# Reshaping a nanobody against a cupin domain protein

The target is a cupin domain-containing protein from a Trueperaceae bacterium: MSLTRYDLAAAFAPSESGASRKLLISAPGLKVLYLSLMPGQGMPVHNHPGCTVTIQGMVGEATVWLEGEAHRLTSQELVTFSGELSVSPRNLSDAPAGVLISLVEAPMSTP

The starting binder is a nanobody (VHH): DVQLQASGGGSVQAGGSLRLSCVASQNIDRLWGMGWYRQVPGSQRERVALIEDSYTEYAGSVEGRFTISRDNAKNSIYLQMNNLKPEDSAVYYCRAFYNGTYWGQGTQVTVSS

Folding the sequences together gives this model.
């Protein structure tokens, strides 16, 4: 049996010193990380070529900037988009925020 | 580091209007967001309005009366406050979000009945 359990409440660890990223799962074709943000923290604009990205709200309110548009994300909400798009998860709220991010590699496609 | 300078406060009769301005020391199109907050003595600061490029939010108590806007050429945001009420009296602060948060000095708004 190879089930691994993660306590996501314990993964939430906002820090005054900067955005907190915890890599929870690193497997072939799959990365899952927990991002914890104090107000005003976030990740610089970036992308994940070759991946499908999911971002799930876990704690508080995050703002997912995606290709120039802001998208509010709260708990029980999940968004998905192509990793080719530019993204920047941010906290523009007054309280700490947490999101769970999955990066799933797509199989190489043949044109 | 972002420095913010708020202005435009003053005294006005109920039903009147004021326009607040906040000038940033850096190009505001690089910031992740900006907003206006207000505080009465003995209370915590509350957000009144938030703006990012295509996104605005307002506190329910001011929606329909207040409008946040920005002018990238002047590195400024504004708060147009219409139909002011005595309960809008407070010190108003602007705030910016970018790798942390930054606050301006307050500007007093006093609304008399």
């Amino acid at each position: 049996m190879s089930l691994t359990r993660y306590d996501l409440a314990a993964a939430f660890a906002p820090s005054e010193s900067g955005a907190s990223r915890k890599l929870l799962i690193s497997a072939p074709g799959l990365k899952v990380l927990y991002l914890s943000l104090m107000p005003g923290q976030g990740m610089p604009v970036h992308n994940h070529p070759g991946c499908t990205v999911t971002i799930q709200g876990m704690v508080g309110e995050a703002t997912v900037w995606l290709e120039g548009e802001a998208h509010r994300l709260t708990s029980q909400e999940l968004v998905t988009f192509s990793g080719e798009l530019s993204v920047s998860p941010r906290n523009l709220s007054d309280a700490p925020a947490g999101v769970l991010i999955s990066l799933v590699e797509a199989p190489m496609s043949t044109p | 580091d972002v420095q913010l300078q708020a202005s435009g406060g003053g005294s006005v009769q109920a039903g009147g209007s004021l326009r607040l301005s906040c000038v940033a020391s850096q190009n505001i199109d690089r910031l992740w967001g900006m907003g206006w907050y207000r505080q009465v003595p003995g209370s915590q600061r509350e957000r009144v309005a938030l703006i990012e490029d295509s996104y605005t939010e307002y506190a329910g108590s001011v929606e329909g009366r207040f409008t946040i806007s920005r002018d990238n050429a002047k590195n400024s945001i504004y708060l147009q406050m219409n139909n002011l009420k005595p309960e809008d009296s407070a010190v108003y602060y602007c705030r910016a979000f970018y790798n942390g948060t930054y606050w301006g000095q307050g500007t007093q708004v006093t609304v008399s009945s």

The target site combines strand residues, including Trp65, Ala70, Arg72 and Arg90, with loops spanning Pro39 to Met43 and Asn91 to Asp94. It offers exposed backbone, nonpolar patches and both kinds of charge. Numbering is sequential along each chain rather than by an antibody scheme.

All structures and binding effects here are computed, not measured in a laboratory. Each variant mutates the best nanobody so far, the incumbent, and is compared with it.

## p.Trp32Gln/p.Glu57Asp

This variant is predicted to bind far worse, and no reliable complex emerges. In the starting design, CDR1 Trp32 lies against the target's Gly40 to Gly42 and Arg90, while CDR2 Glu57 forms a salt bridge with target Arg72. Glutamine gives up the broad ring and aspartate shortens the acid's reach, so either could be responsible.

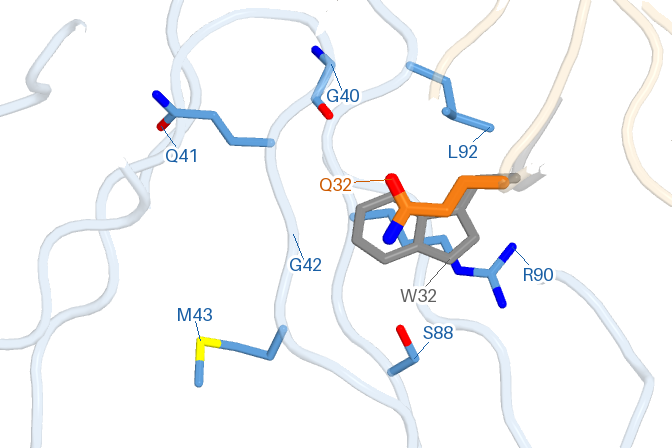
Mutation p.Trp32Gln near target Gly40, Gln41, Gly42 and Arg90, with the old side chain gray, the new one orange and target residues blue. Dashes in these pictures mark polar contacts in a single prediction; the text goes by what most predictions agree on, which may be fewer bonds.

## p.Glu52Arg/p.Arg95Glu

The predicted effect is strongly negative, with no dependable binding geometry. CDR2 Glu52 pairs with target Arg90, and CDR3 Arg95 with target Asp94. Reversing both charges would turn these attractions into repulsions, a likely explanation.

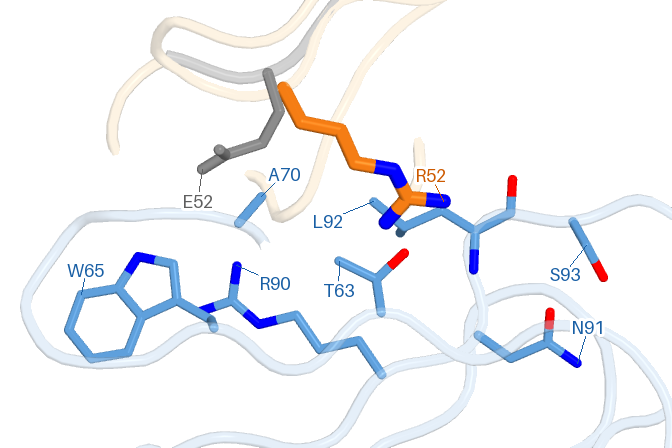
Mutation p.Glu52Arg, laid onto the earlier design's pose, near target Trp65, Arg90 and Leu92.

## p.Tyr55Asn/p.Asn99Gly

The pair is predicted to improve binding and becomes the incumbent. In CDR2, Tyr55 rests on target Ala70, whereas Asn55 only grazes Glu69 and Ala70. In CDR3, Gly99 keeps the backbone hydrogen bond to target Gly40, which needs no side chain. The binder's Glu52 also gains a salt bridge with target Arg72 and contact with Leu92. Smaller residues may let the loops settle differently, though neither mutation can be credited alone.

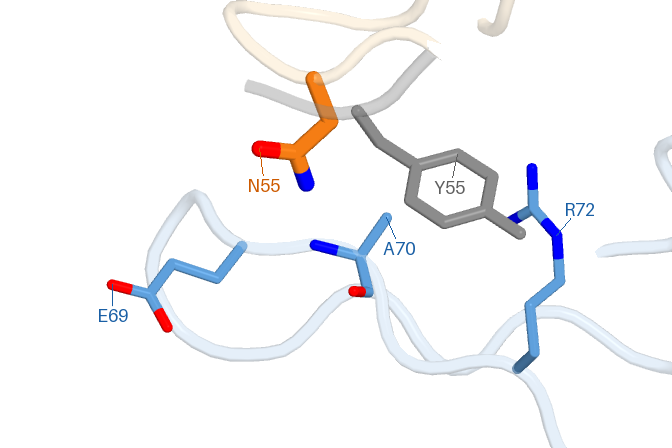
Mutation p.Tyr55Asn beside target Glu69, Ala70 and Arg72.

## p.Glu52Leu/p.Gly99Asp

This combination is predicted to impair binding. Leu52 still touches target Leu92 but loses glutamate's contacts with Ala70 and Arg72. Asp99 gives up the backbone bond to target Gly40, and the binder's Thr101 leaves target Pro39. Although Trp32 gains contact with target Leu92, that apparently cannot offset the losses in CDR2 and CDR3.

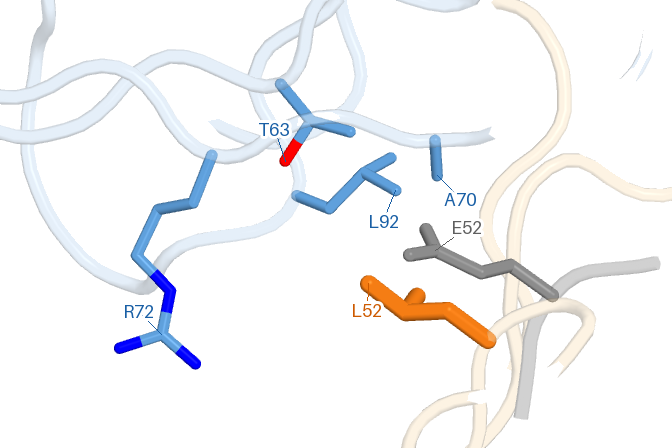
Mutation p.Glu52Leu near target Ala70, Arg72 and Leu92.

## p.Glu57Met/p.Tyr98His

The variant is predicted to bind much worse and cannot be placed with confidence. Neutral methionine cannot reproduce the salt bridge from Glu57 to target Arg72. CDR3 Tyr98 only brushes target Gly40, making the lost charge the more obvious suspect, although histidine could also disturb the loop.

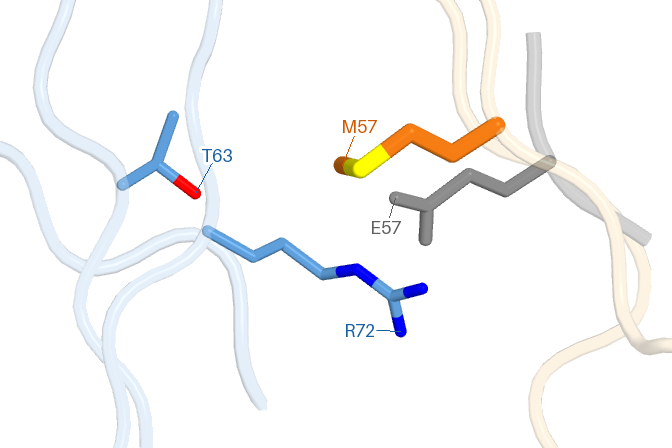
Mutation p.Glu57Met near target Thr63 and Arg72.

## p.Arg95Ile/p.Gly99Ala

These mutations are predicted to impair binding severely, leaving no trustworthy complex. Isoleucine removes the charge that pairs with target Asp94. Alanine adds a methyl group and restricts the backbone where Gly99 bonds to target Gly40. Either change could unseat CDR3.

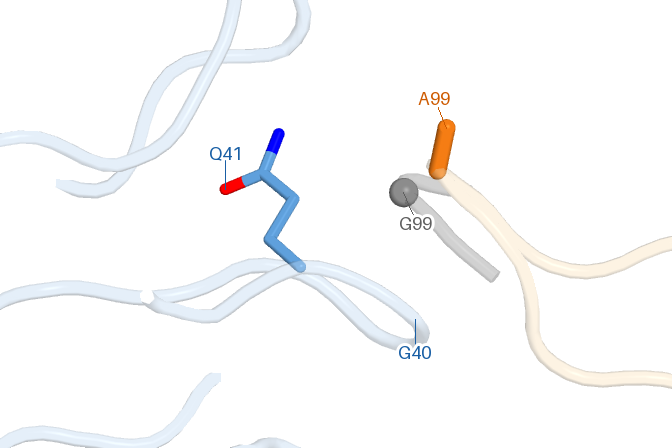
Mutation p.Gly99Ala, laid onto the earlier design's pose, beside target Gly40 and Gln41.

## p.Trp32Glu/p.Tyr98Phe

The predicted effect is large and negative, and the binding mode becomes uncertain. Trp32 covers the target's Gln41 to Met43 and Arg90. Glutamate might attract that arginine, but it cannot supply a flat surface. This seems more consequential than removing the hydroxyl from peripheral Tyr98, though the effects are not separated.

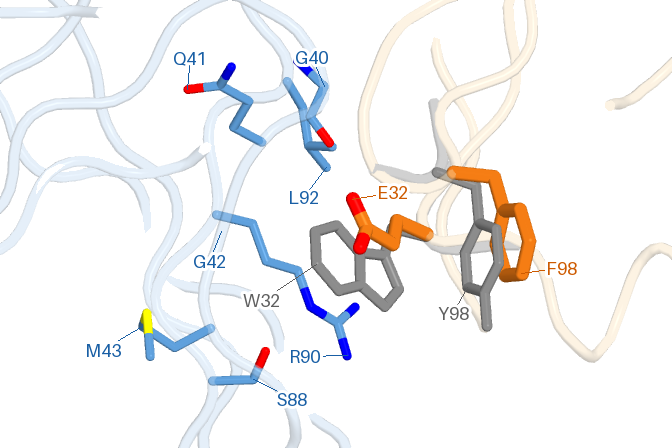
Mutations p.Trp32Glu/p.Tyr98Phe, laid onto the earlier design's pose, with target Gly40 to Met43 and Arg90.

## p.Asp53Thr

This CDR2 mutation is predicted to improve binding and is carried forward. Asp53 hydrogen-bonds to target Trp65, whereas Thr53 only skims Trp65, Gly68 and Arg90. The contacts do not explain the gain. One possibility is that a neutral side chain costs less to strip of water than a carboxylate.

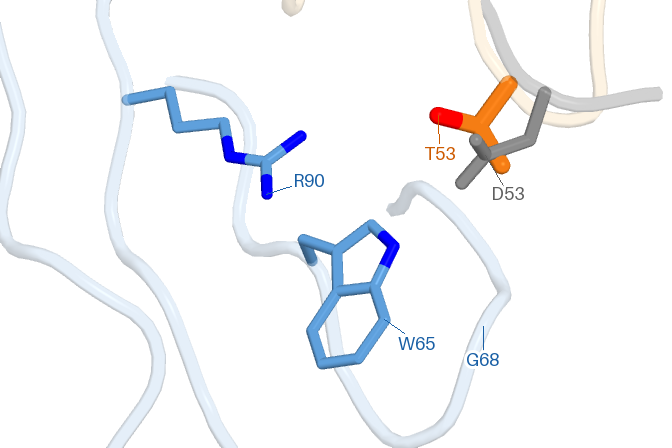
Mutation p.Asp53Thr near target Trp65, Gly68 and Arg90.

## p.Trp32Phe/p.Thr53Asp

The nanobody is predicted to bind worse. Phe32 keeps most of tryptophan's contacts but loses target Met43, and the binder's Gly100 loses its backbone bond to target Gly40. Asp53 regains its hydrogen bond to target Trp65. Since aspartate has already fared worse than threonine here, the decline need not come from phenylalanine.

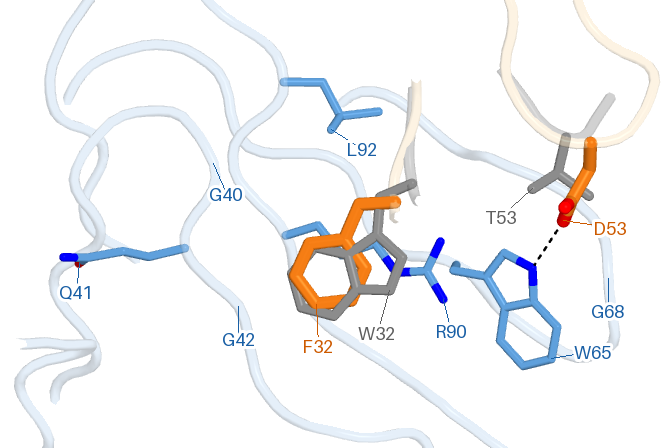
Mutations p.Trp32Phe/p.Thr53Asp with target Gly40 to Gly42, Trp65 and Arg90.

## p.Trp32Phe/p.Glu52Val

The predicted effect is positive, and this variant becomes the incumbent. Phe32 lies against target Gln41, Gly42 and Arg90, and its backbone now hydrogen-bonds to Arg90. Val52 retains contact with target Ala70 but gives up Leu92 and the Arg72 salt bridge, which is evidently dispensable at this position.

Elsewhere, the binder's Leu50 meets target Leu92, and Asn55 settles against target Glu69 and Ala70. Binder Tyr37 and Gly100 lose their bonds to target Asp94 and Gly40, respectively. A closer CDR2 fit may outweigh those losses, but the credit belongs to the pair.

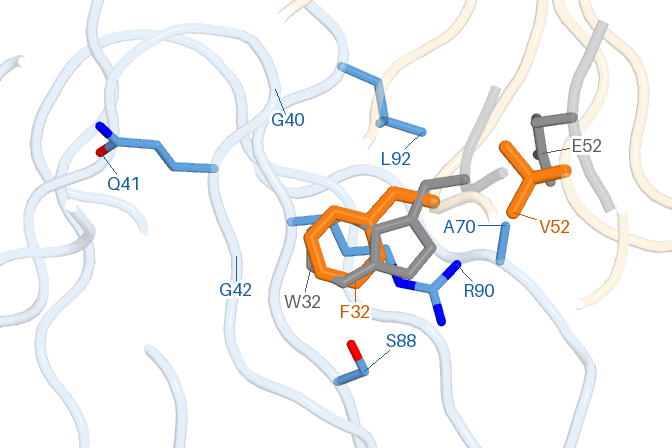
Mutations p.Trp32Phe/p.Glu52Val with target Gln41, Gly42, Ala70 and Arg90.

## p.Phe32Arg

This single change is predicted to impair binding greatly, and no convincing complex remains. It replaces the ring lying against target Gln41, Gly42 and Arg90 with a flexible, positive side chain. Repulsion from Arg90 may contribute, but the earlier glutamine and glutamate variants suggest that losing the ring is the shared problem.

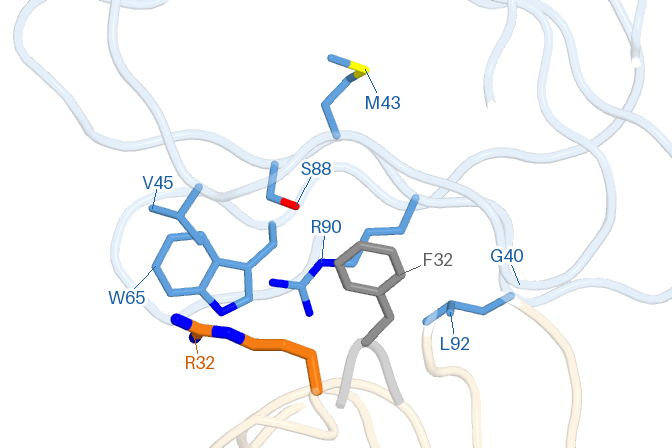
Mutation p.Phe32Arg, laid onto the earlier design's pose, near target Gly40, Met43 and Arg90.

## p.Asn55Ser/p.Tyr98Met

The variant is predicted to bind better and takes over as incumbent. Asn55 by now hydrogen-bonds to the backbone of target Ala70. The smaller Ser55 preserves that bond and the close contact with Ala70, while letting go of Glu69. Met98, like tyrosine, only grazes target Gly40. These small differences do not reveal which mutation helps.

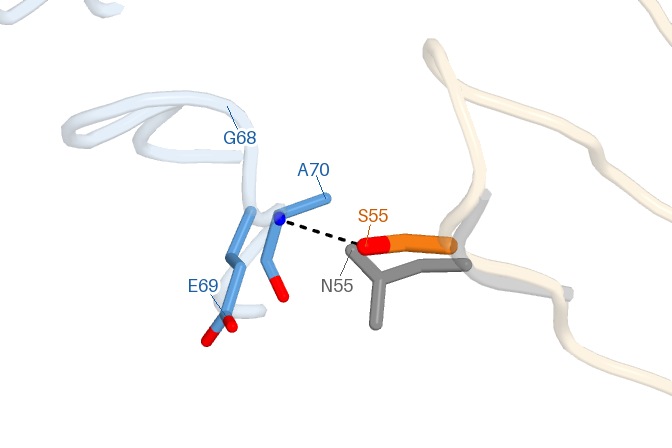
Mutation p.Asn55Ser beside target Gly68, Glu69 and Ala70.

## p.Phe32Tyr/p.Phe97Leu

The predicted effect is sharply negative. Tyr32 keeps phenylalanine's contacts, and CDR3 Leu97 still touches target Gly40 and Leu92. The binder's Thr101 leaves target Pro39, while its Tyr37 and Arg95 gain hydrogen bonds to target Asp94 and the Ser93 backbone, respectively. Little here accounts for so large a decline: similar contacts need not mean a similar fit.

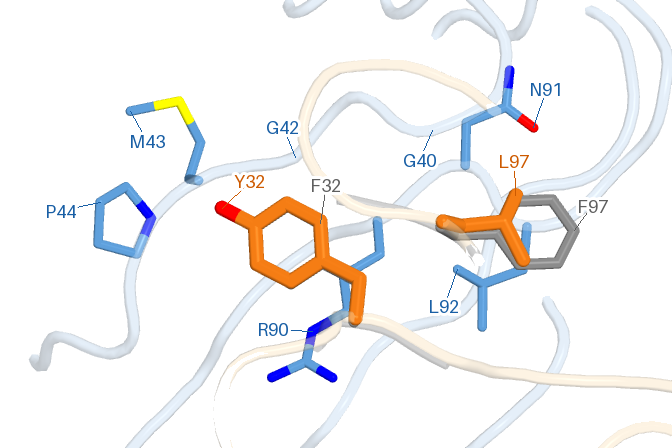
Mutations p.Phe32Tyr/p.Phe97Leu with target Gly40, Gly42, Arg90 and Leu92.

## p.Leu50Trp/p.Gly99Phe

This pair is predicted to bind far worse, with no credible placement on the target. CDR2 Leu50 already sits against target Leu92, and Gly99 lies close enough to target Gly40 for their backbones to bond. A bulky ring could crowd either spot.

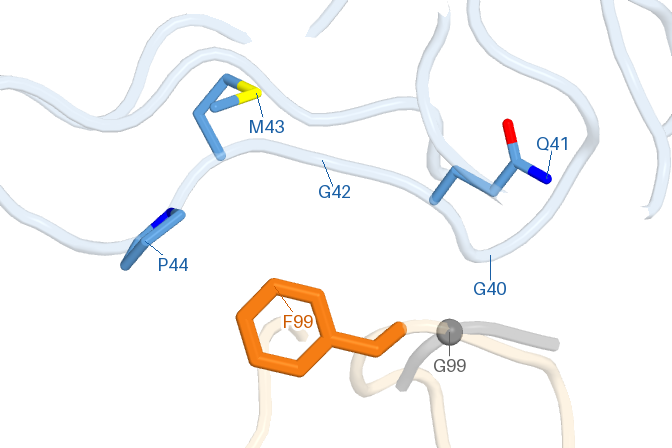
Mutation p.Gly99Phe beside the target loop from Gly40 to Pro44.

## p.Ser55Gln/p.Glu57Gln

The mutations are predicted to impair binding substantially. Gln55 touches target Glu69 and Ala70 but loses serine's backbone hydrogen bond to Ala70. Gln57 avoids the like charge of target Glu61, yet trades the Arg72 salt bridge for a faint contact. A bond that binder Thr53 now makes to target Trp65 also disappears, so CDR2 appears to lose its polar anchoring.

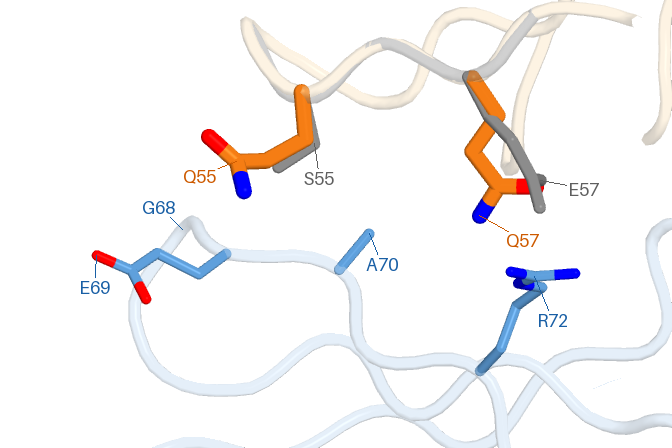
Mutations p.Ser55Gln/p.Glu57Gln with target Glu69, Ala70 and Arg72.

## p.Phe32Tyr/p.Phe97Tyr

The variant is predicted to bind much worse. Both rings keep their contacts, and Tyr32 and Tyr97 add hydrogen bonds to the backbones of target Gly42 and Leu92, respectively. However, binder Thr53 loses its bond to target Trp65, and Ser55 fits less closely against target Ala70. The hydroxyls may shift the nanobody at CDR2's expense, or cost more to bury than their bonds repay.

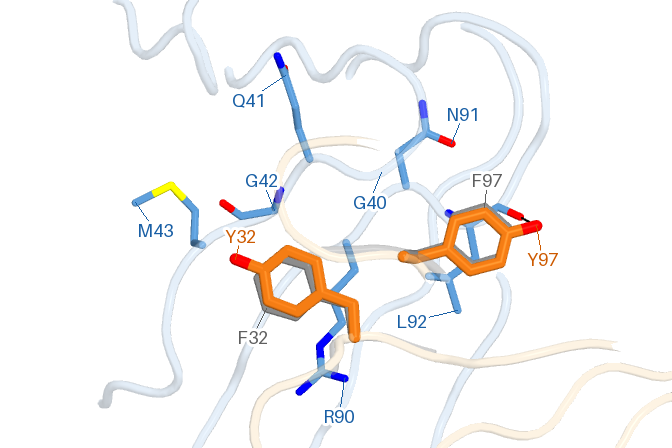
Mutations p.Phe32Tyr/p.Phe97Tyr with target Gly40, Gly42, Arg90 and Leu92.

## p.Ser55Ile

The predicted effect is negative. Isoleucine rests against target Glu69 and Ala70, but has no hydroxyl to bond with the Ala70 backbone. With nothing else mutated, this suggests that a small polar group serves better here than extra nonpolar surface.

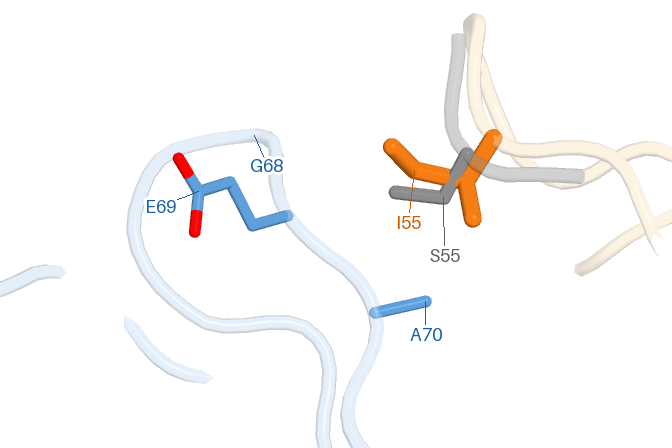
Mutation p.Ser55Ile beside target Gly68, Glu69 and Ala70.

## p.Thr53Met/p.Ser55Ile

Together these are predicted to impair binding heavily. Ile55 again loses the bond to target Ala70, and Met53 replaces threonine's hydrogen bond to target Trp65 with nonpolar contact. The decline exceeds that of p.Ser55Ile alone, suggesting that methionine adds its own penalty.

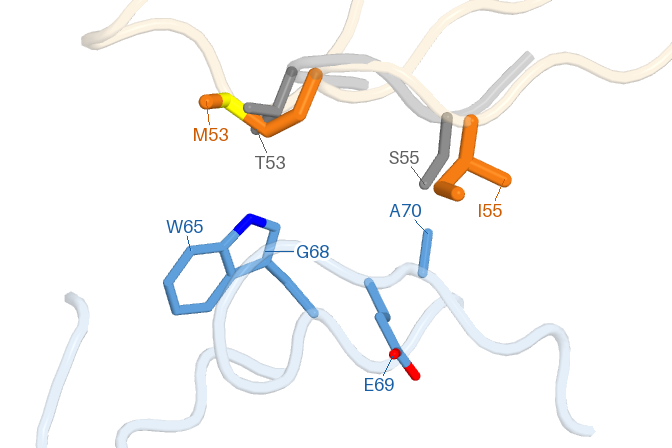
Mutations p.Thr53Met/p.Ser55Ile with target Trp65, Glu69 and Ala70.

## The resulting design

The best design carries p.Trp32Phe/p.Glu52Val/p.Asp53Thr/p.Tyr55Ser/p.Tyr98Met/p.Asn99Gly. It is predicted to bind far better than the starting nanobody, with a confidently modelled interface.

Its sequence is: DVQLQASGGGSVQAGGSLRLSCVASQNIDRLFGMGWYRQVPGSQRERVALIVTSSTEYAGSVEGRFTISRDNAKNSIYLQMNNLKPEDSAVYYCRAFMGGTYWGQGTQVTVSS

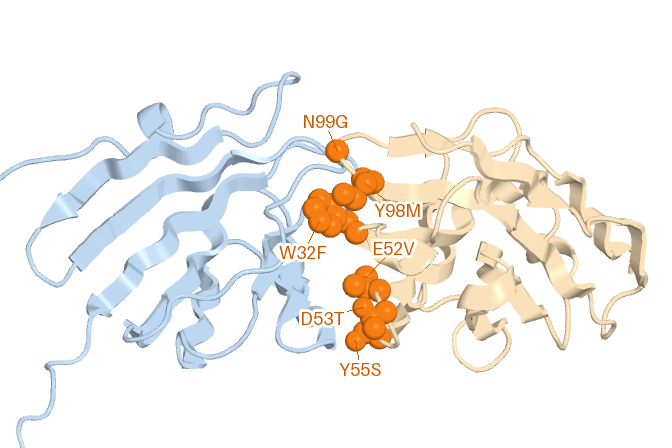
The whole final complex, with the target pale blue, the binder pale orange and side chains that differ from the start as orange spheres.

## What this target wants from a binder

The predictions favor an aromatic ring at binder position 32, against target Gln41, Gly42 and Arg90. In CDR2, they favor compact residues: nonpolar Leu50 and Val52 against target Leu92 and Ala70, and neutral, polar Thr53 and Ser55 bonding to target Trp65 and the Ala70 backbone.

Complementary charges support the modelled interface. Binder Glu57 pairs with target Arg72, Arg95 with target Asp94, and framework Arg47 with target Glu61. In CDR3, Phe97 covers target Gly40 and Leu92, Gly99 bonds backbone to backbone with Gly40, and Thr101 rests on target Pro39. Met98 is peripheral.

The predictions argue against charged or small polar residues at binder position 32, aspartate or methionine at 53, and bulk at 55. Tyrosine at 32, bulk at 50, and replacements for Glu57, Arg95, Phe97 or Gly99 also accompany poorer predicted binding, although each appears only alongside another mutation. Overall, the predictions favor a close fit across all three loops over adding individual contacts.